The target is a Calx-beta domain-containing protein from Flavobacteriales.

Target sequence: MFNEYAIKVENKKHLKVKTINVNIVTFEVKGSATLIFDIQNASNGFPDDKKSLTNETLKLTINKNDIKNNKVSLDISDKNIWTNEDFFVLVRVEESLNGKLYFGGNIFAFSKNTYYRNYFGEWKKYSTGEPSINVDVQIEK

Starting minibinder sequence: LEIDIDQPGKEIESVEIERDPDNPNKLRITVEYDDIFVLIIIVEYTPKGPIVIEEPAFKATNPN

A model of the two together, with the target as the first chain:
């Protein structure tokens, strides 16, 4: 069963999401793994699958050699994902994953931007750590 | 060598210790705490003593 992570990005500017970046520190997978991403606006302070800003499922299939300096990235500039409000960056693995895949991250005494769900369960906040999931953006002038 | 693996408000569910197959001076200690969080500890023995690197990590999957 997968864990899905969401990182809240606080925003008040008109921006386009260009690239999703993820750290992977353990990759003990036979063959390849497929990461699934989404960008969602908030609903009552949580991610909401009905408020996805993507027109298609965002996928990245990787093998061990694709991971450089514990990092993989997906360029989504051509998907034209714009927002002017707070949003979430979601990352999970495809359900068919066979093996161990661990995302890198940090420990904090208090974290306010990390959310997770087990499989398709309810979203929960995670207060003591943050996986390294982030985006590059373009701010409209 | 003492390494404190206690985390406030967390119970340790498992500890796995592995030797790096490519470097006999390296150990990997994986400490599982909950459904999502692990601490990976790399211990490398050098002539100047052990070097310890701690790396927090987040599981992409759980066992069924």
């Amino acid at each position: 069963m997968f864990n899905e992570y969401a990182i809240k990005v606080e925003n008040k500017k008109h921006l386009k999401v260009k690239t999703i970046n993820v750290n992977i520190v353990t990759f003990e997978v036979k063959g390849s793994a497929t990461l699934i991403f989404d960008i969602q606006n908030a609903s009552n302070g949580f991610p909401d699958d009905k408020k996805s800003l993507t027109n298609e499922t965002l996928k990245l299939t990787i093998n061990k050699n694709d991971i450089k300096n514990n990092k993989v990235s997906l360029d989504i500039s051509d998907k034209n994902i714009w927002t002017n409000e707070d949003f979430f960056v979601l990352v999970r693995v495809e359900e068919s994953l066979n093996g161990k895949l661990y995302f890198g991250g940090n420990i904090f005494a208090f974290s306010k931007n990390t959310y997770y769900r087990n499989y398709f369960g309810e979203w929960k906040k995670y207060s003591t750590g943050e996986p390294s999931i982030n985006v590059d953006v373009q701010i409209e002038k | 060598l003492e390494i404190d693996i206690d985390q406030p408000g967390k119970e340790i569910e498992s500890v796995e210790i592995e030797r790096d197959p490519d470097n006999p001076n390296k150990l990997r200690i994986t400490v599982e705490y909950d459904d999502i969080f692990v601490l990976i500890i790399i211990v490398e023995y050098t002539p100047k003593g052990p070097i310890v690197i701690e790396e927090p990590a987040f599981k992409a999957t759980n066992p069924n």

All structures and binding effects described here come from computation rather than experiment.

## Variant 1: F58M and T61Y

F58M and T61Y, in binder strand 4, together decrease predicted affinity. F58 lies against target Y5, G105, Y126 and G129 through P131, whereas methionine loses the contacts with the glycines. Y61 trades target M1 for F2, V93, E95 and L97. Losing the ring at 58 may outweigh those additions, though neither substitution is tested alone.

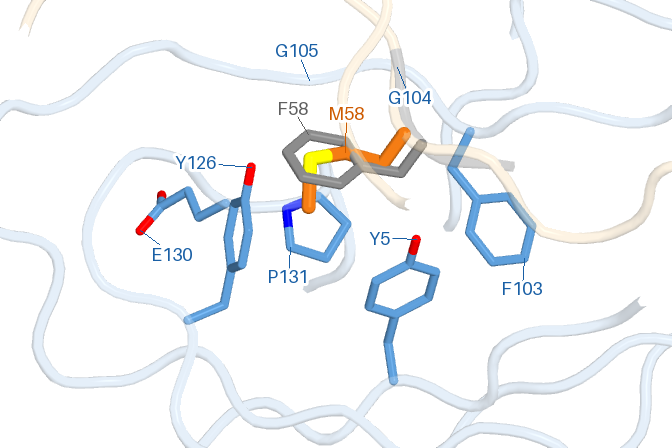
F58M with target Y5, G105, Y126 and P131; close-ups show the old side chain in gray, the new in orange and target residues in blue. These views use one predicted model apiece and draw its polar contacts as dashes; the description keeps to bonds found in a majority of the models.

## Variant 2: Q7Y and I36L

The loop substitutions Q7Y and I36L leave predicted affinity about the same, and neither is kept. Y7 rests against target I107, which glutamine only grazes. Like isoleucine, L36 contacts target N3, Y5, Y116 and Y126, suggesting that this largely aromatic patch accepts either aliphatic shape.

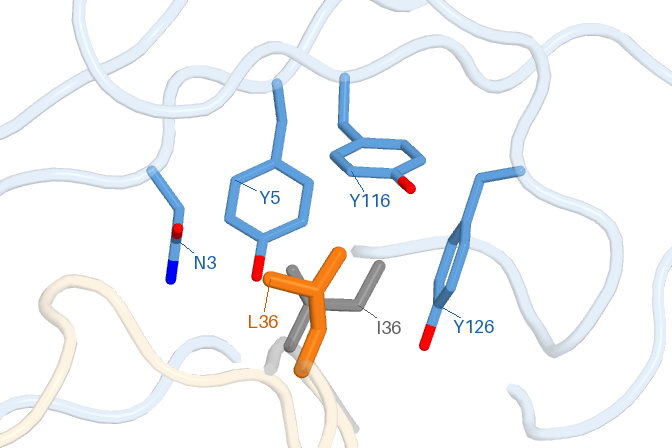
I36L beside target N3, Y5, Y116 and Y126.

## Variant 3: E16I and A60Y

With E16I in strand 1 and A60Y in strand 4, predicted affinity decreases sharply. I16 cannot retain the salt bridge to target K100. A60 fits against target V93, L101 and F103 while pairing its backbone with those of N3 and L101. Tyrosine reaches target R92 and L97 but loses that pairing, perhaps because its bulk displaces the strand.

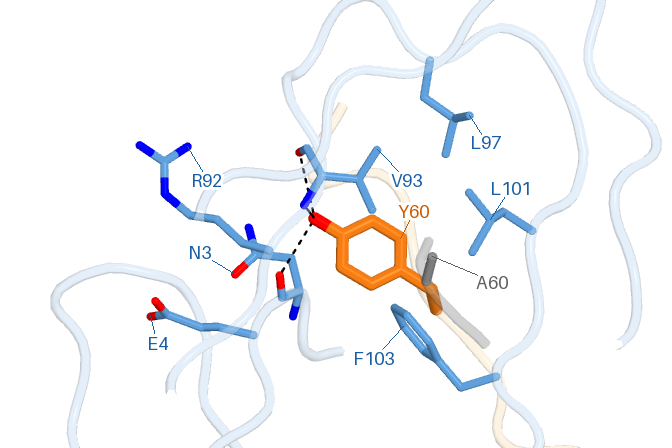
A60Y among target N3, V93, L101 and F103.

## Variant 4: V38W

V38W, in strand 3, is expected to hurt binding severely. Valine sits against target Y102, and the tryptophan variant cannot be placed reliably on the target. The indole may be too large for the available space.

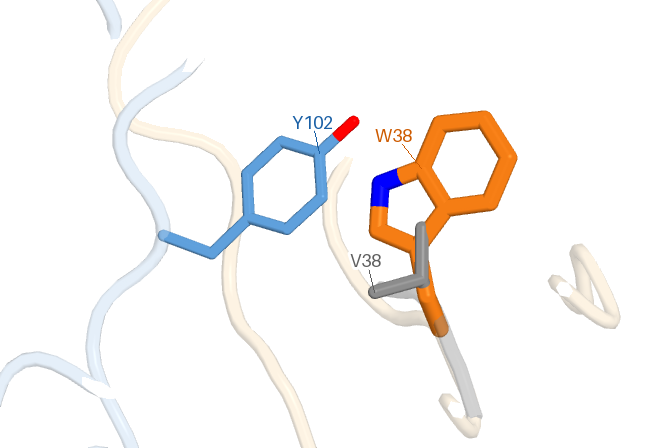
V38W with target Y102.

## Variant 5: P56R

P56R, in strand 4, causes a large decrease in predicted affinity. Proline nestles against target G105 and N106 and shares a backbone hydrogen bond with G105. The variant's binding mode is uncertain, but a long, charged side chain plausibly makes a poor replacement for this compact, rigid ring.

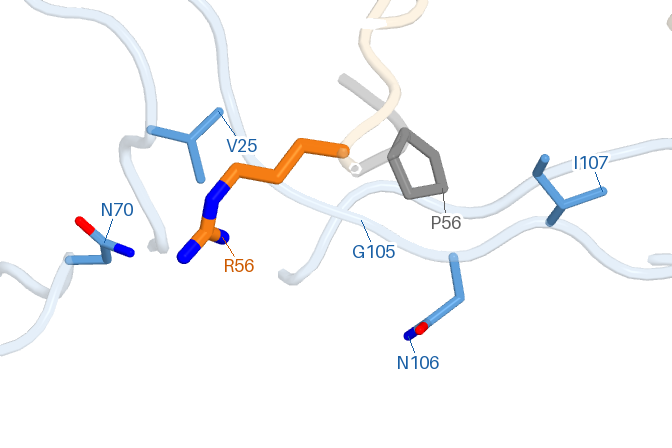
P56R, superposed on the earlier design's pose, near target G105, N106 and I107.

## Variant 6: D34E and A57S

Combining D34E in strand 2 with A57S in strand 4 decreases predicted affinity. D34 hydrogen-bonds to target Y126, while the longer glutamate finds no lasting partner. The A57 methyl group meets target Y102, which the more polar serine only brushes. Either loss could contribute.

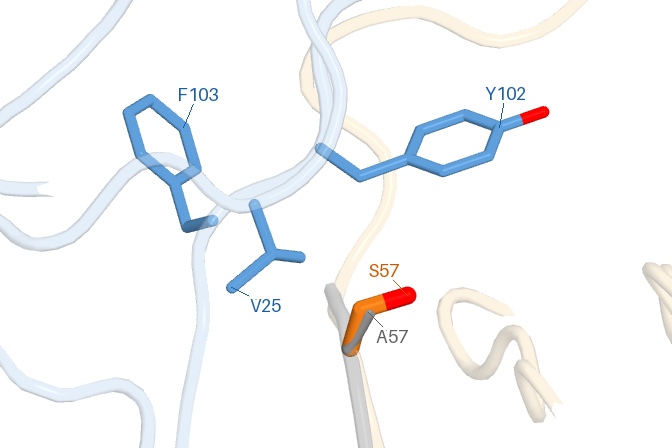
A57S near target V25, Y102 and F103.

## Variant 7: E16L and F58H

E16L with F58H is expected to hurt binding. L16 gives up the salt bridge to target K100, although binder E32 takes it over. H58 hydrogen-bonds to target Y126 but no longer lies against G105, G129 or E130. The smaller, more polar ring probably fills the site less well.

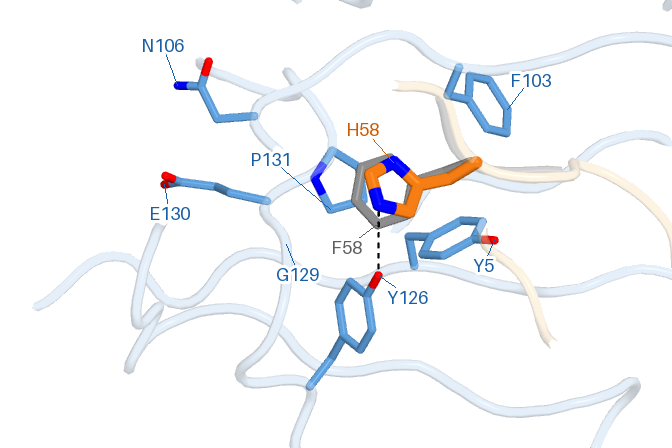
F58H with target Y5, Y126 and P131.

## Variant 8: Q7I

Q7I increases predicted affinity, and this variant becomes the incumbent. Glutamine at this loop position skims target I107, and isoleucine only lightly touches I107 and T128, so direct contacts explain little. Elsewhere, binder K10 loses its hydrogen bond to target Y126 and joins binder F37 against target T128, while binder D34 settles against target Y126. The benefit may come from this adjustment of the surrounding fit.

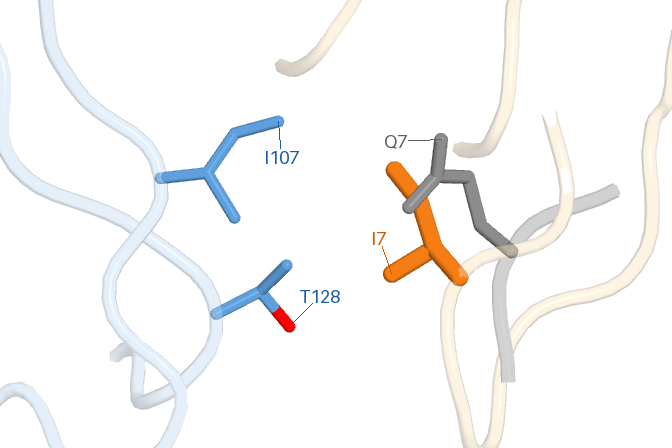
Q7I near target I107 and T128.

## Variant 9: F58H and A60I

Adding F58H and A60I to the incumbent greatly decreases predicted affinity. F58 and A60 both combine nonpolar contacts with backbone pairing, to target F103 and to target N3 and L101, respectively. No dependable bound structure emerges for the variant, so crowding by the branched isoleucine is only one possible explanation.

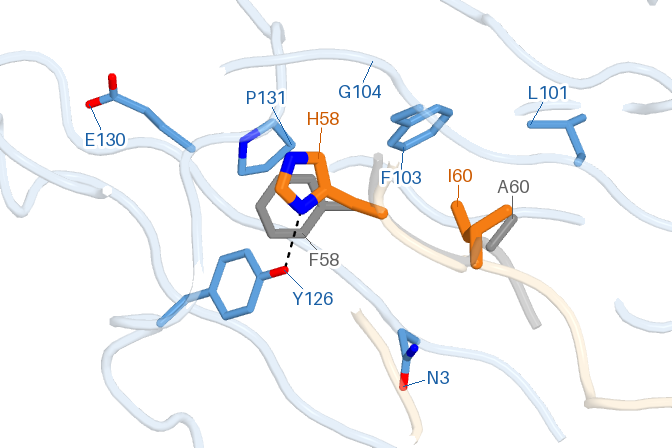
F58H and A60I with target N3, L101, F103 and Y126.

## Variant 10: F58W

Predicted affinity decreases with F58W. Tryptophan retains the phenylalanine contacts and extends across target F103, G104, N106 and I107. However, binder P56 loses both its close fit and its backbone hydrogen bond with target G105. The larger ring appears to gain contact at the expense of its neighbors.

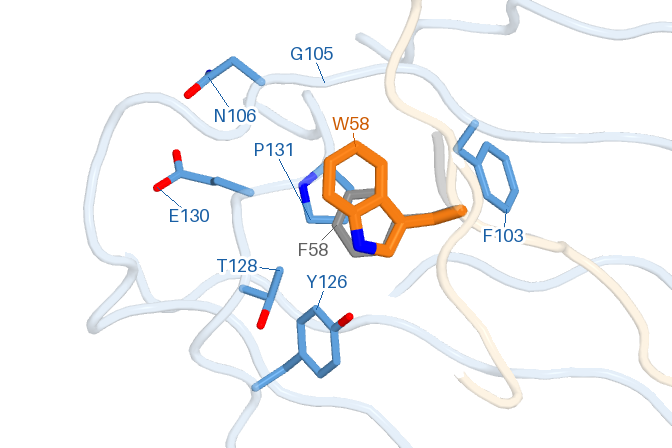
F58W among target F103, G105, N106 and Y126.

## Variant 11: D35G and F58Y

D35G and F58Y together have little effect on predicted affinity, and the incumbent stands. Loop residue 35 only grazes target N3, before and after. Y58 preserves the phenylalanine contacts and adds hydrogen bonds to the target backbone at N106 and E130. These gains may be offset by the cost of burying a hydroxyl, or by the lost backbone bond between binder P56 and target G105.

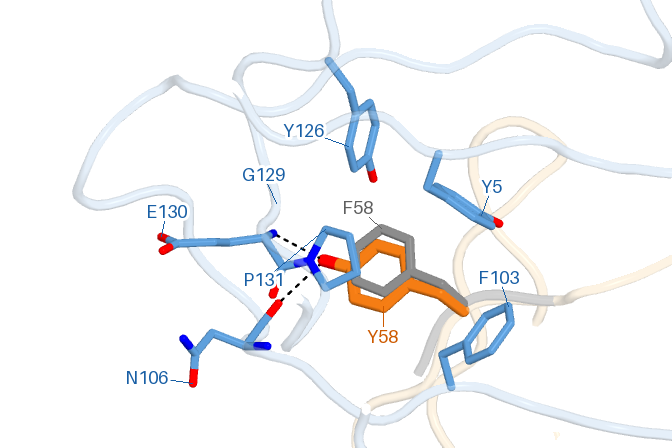
F58Y with target Y5, N106, Y126 and E130.

## Variant 12: E55Q and N62E

E55Q and N62E, toward opposite ends of strand 4, are expected to help binding, and both join Q7I in the incumbent. Whereas E55 scarcely reaches target V25, neutral Q55 rests on it and hydrogen-bonds to the target G105 backbone, plausibly through the donor group that glutamate lacks.

E62 keeps the backbone pairing with target M1 and exchanges a hydrogen bond to target N3 for one to Y102. Its longer side chain also lies along target M1 and K100, where the lysine's positive charge may favor it. The contributions of the two substitutions cannot be separated.

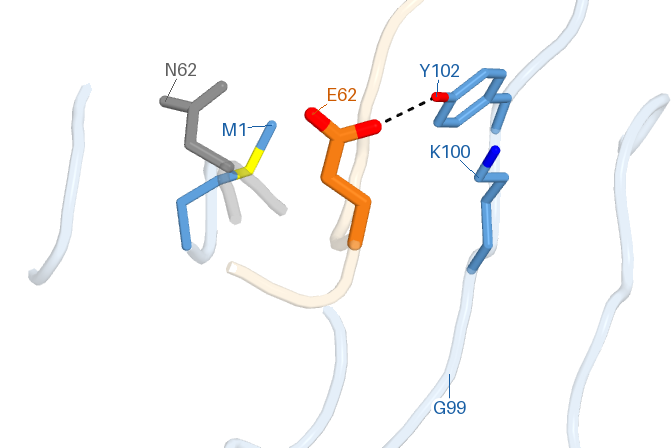
N62E, with the old binder superposed on the new pose, beside target M1, K100 and Y102.

## Variant 13: F58I and A60L

F58I with A60L produces a steep decrease in predicted affinity. Backbone pairing survives at both positions, but the I58 side chain retains only target Y5 and P131. L60 adds target Y5 and V93, and binder Q55 loses its bond to target G105. The pair may underfill one site while overfilling the other.

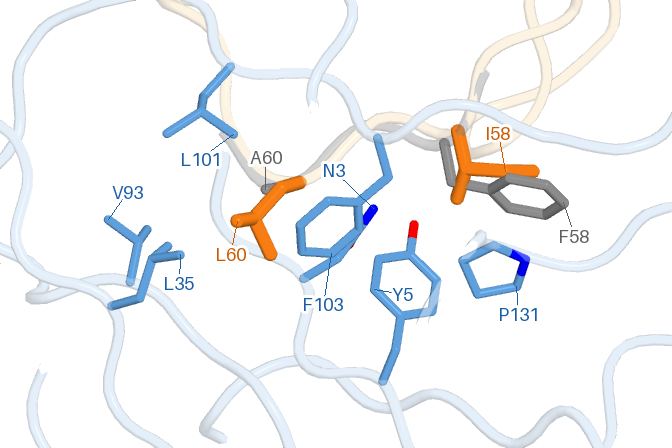
F58I and A60L with target Y5, V93, F103 and P131.

## Variant 14: K59R and E62A

The strand 4 substitutions K59R and E62A decrease predicted affinity. R59 keeps the backbone-mediated bonds to target N3 and Y5 and the contact with Y102, but leaves M1. A62 retains only its backbone pairing with target M1, losing K100 and Y102. This suggests that side chains here contribute beyond the strand pairing.

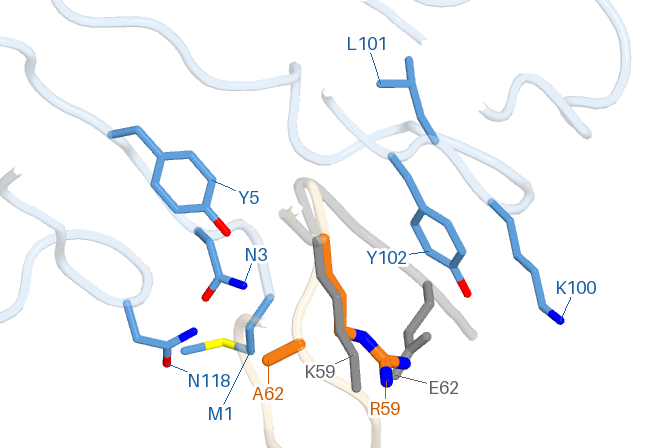
K59R and E62A near target M1, K100 and Y102.

## Variant 15: A57G and F58H

Together, A57G and F58H are expected to hurt binding greatly. Glycine removes the methyl group that meets target Y102 and may make the strand more flexible. H58 here keeps the phenylalanine contacts and adds hydrogen bonds to the target backbone at G105 and N106. Its contacts therefore do not explain the decline, although burying a polar ring could be costly.

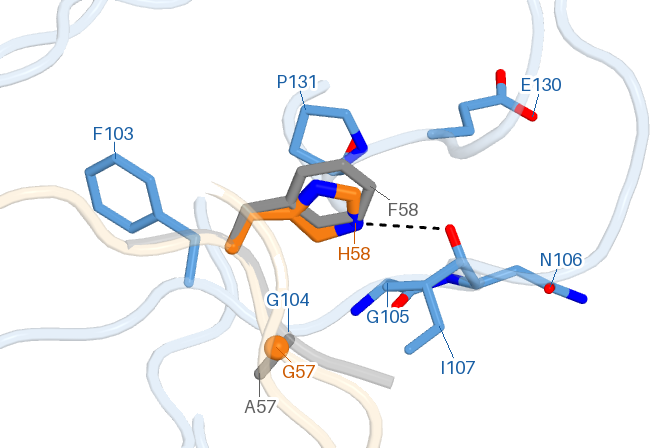
A57G and F58H with target F103, G105 and N106.

## Variant 16: A60L and P63A

Predicted affinity decreases markedly with A60L and P63A. Leucine again adds target Y5 and V93 without breaking the backbone pairing. In the terminal loop, A63 stays against target K100 but loses proline's contact with G99. The similar outcome of variant 13 points to excess bulk at 60, though the loss of proline may also matter.

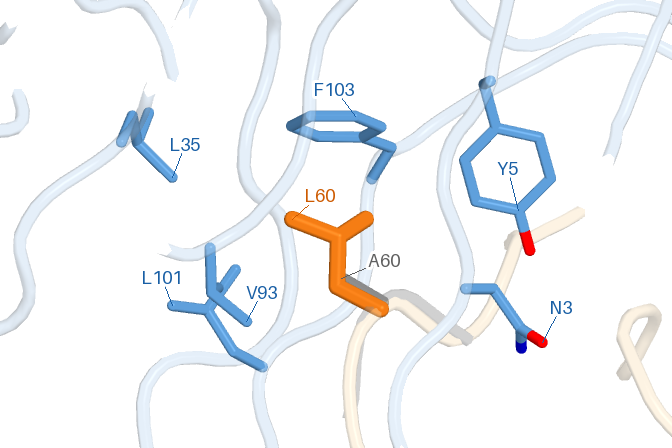
A60L among target Y5, V93, L101 and F103.

## Variant 17: D34M

D34M decreases predicted affinity. Aspartate both touches and hydrogen-bonds to target Y126, whereas methionine makes no persistent target contact. Together with variant 6, this suggests a preference for a short polar side chain. The hydrogen bond may not be the whole reason, since variant 2 loses it with little net effect.

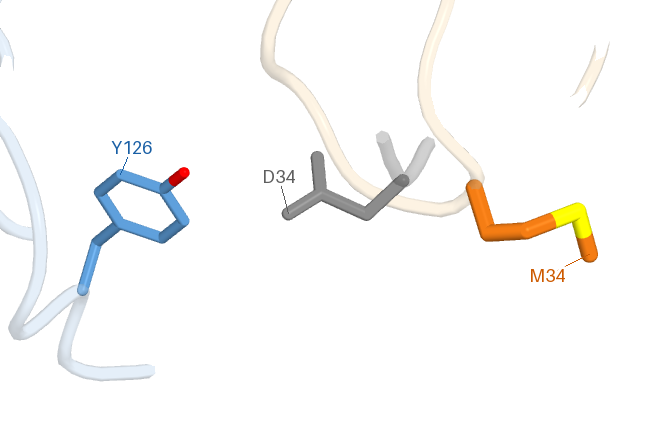
D34M with target Y126.

## Final design and target preferences

The best design carries Q7I, E55Q and N62E. Its predicted affinity is far higher than that of the starting design, and its interface is modelled with confidence.

Final sequence: LEIDIDIPGKEIESVEIERDPDNPNKLRITVEYDDIFVLIIIVEYTPKGPIVIEQPAFKATEPN

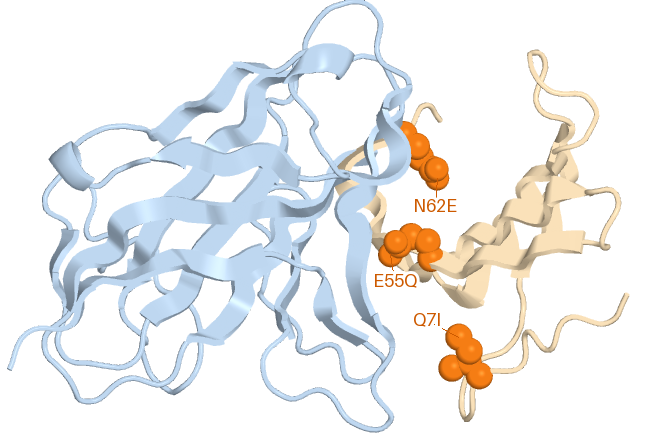
The final complex, with the target in pale blue, the binder in pale orange and the side chains that differ from the start as orange spheres.

The predictions favor a binder whose strand 4 pairs with the target backbone at M1, N3, L101, F103 and G105, with side chains sized to preserve that fit. Binder position 58 suits phenylalanine, and tyrosine appears tolerated. Tryptophan lowers predicted affinity, as does every combination containing methionine, isoleucine or histidine there. Proline is favored at 56 and alanine at 57 and 60. Every variant that enlarges residue 60 fares much worse, although each carries a second substitution. Glutamine at 55 and glutamate at 62 are favored as a pair, adding contacts at the strand's ends.

Outside this strand, the predictions favor isoleucine at binder position 7, aspartate at 34 beside target Y126, and compact valine at 38 against target Y102, while 36 appears to accept isoleucine or leucine. They disfavor added bulk at 38, 56 and 60, and a larger side chain that touches more of the target does not by itself raise predicted affinity.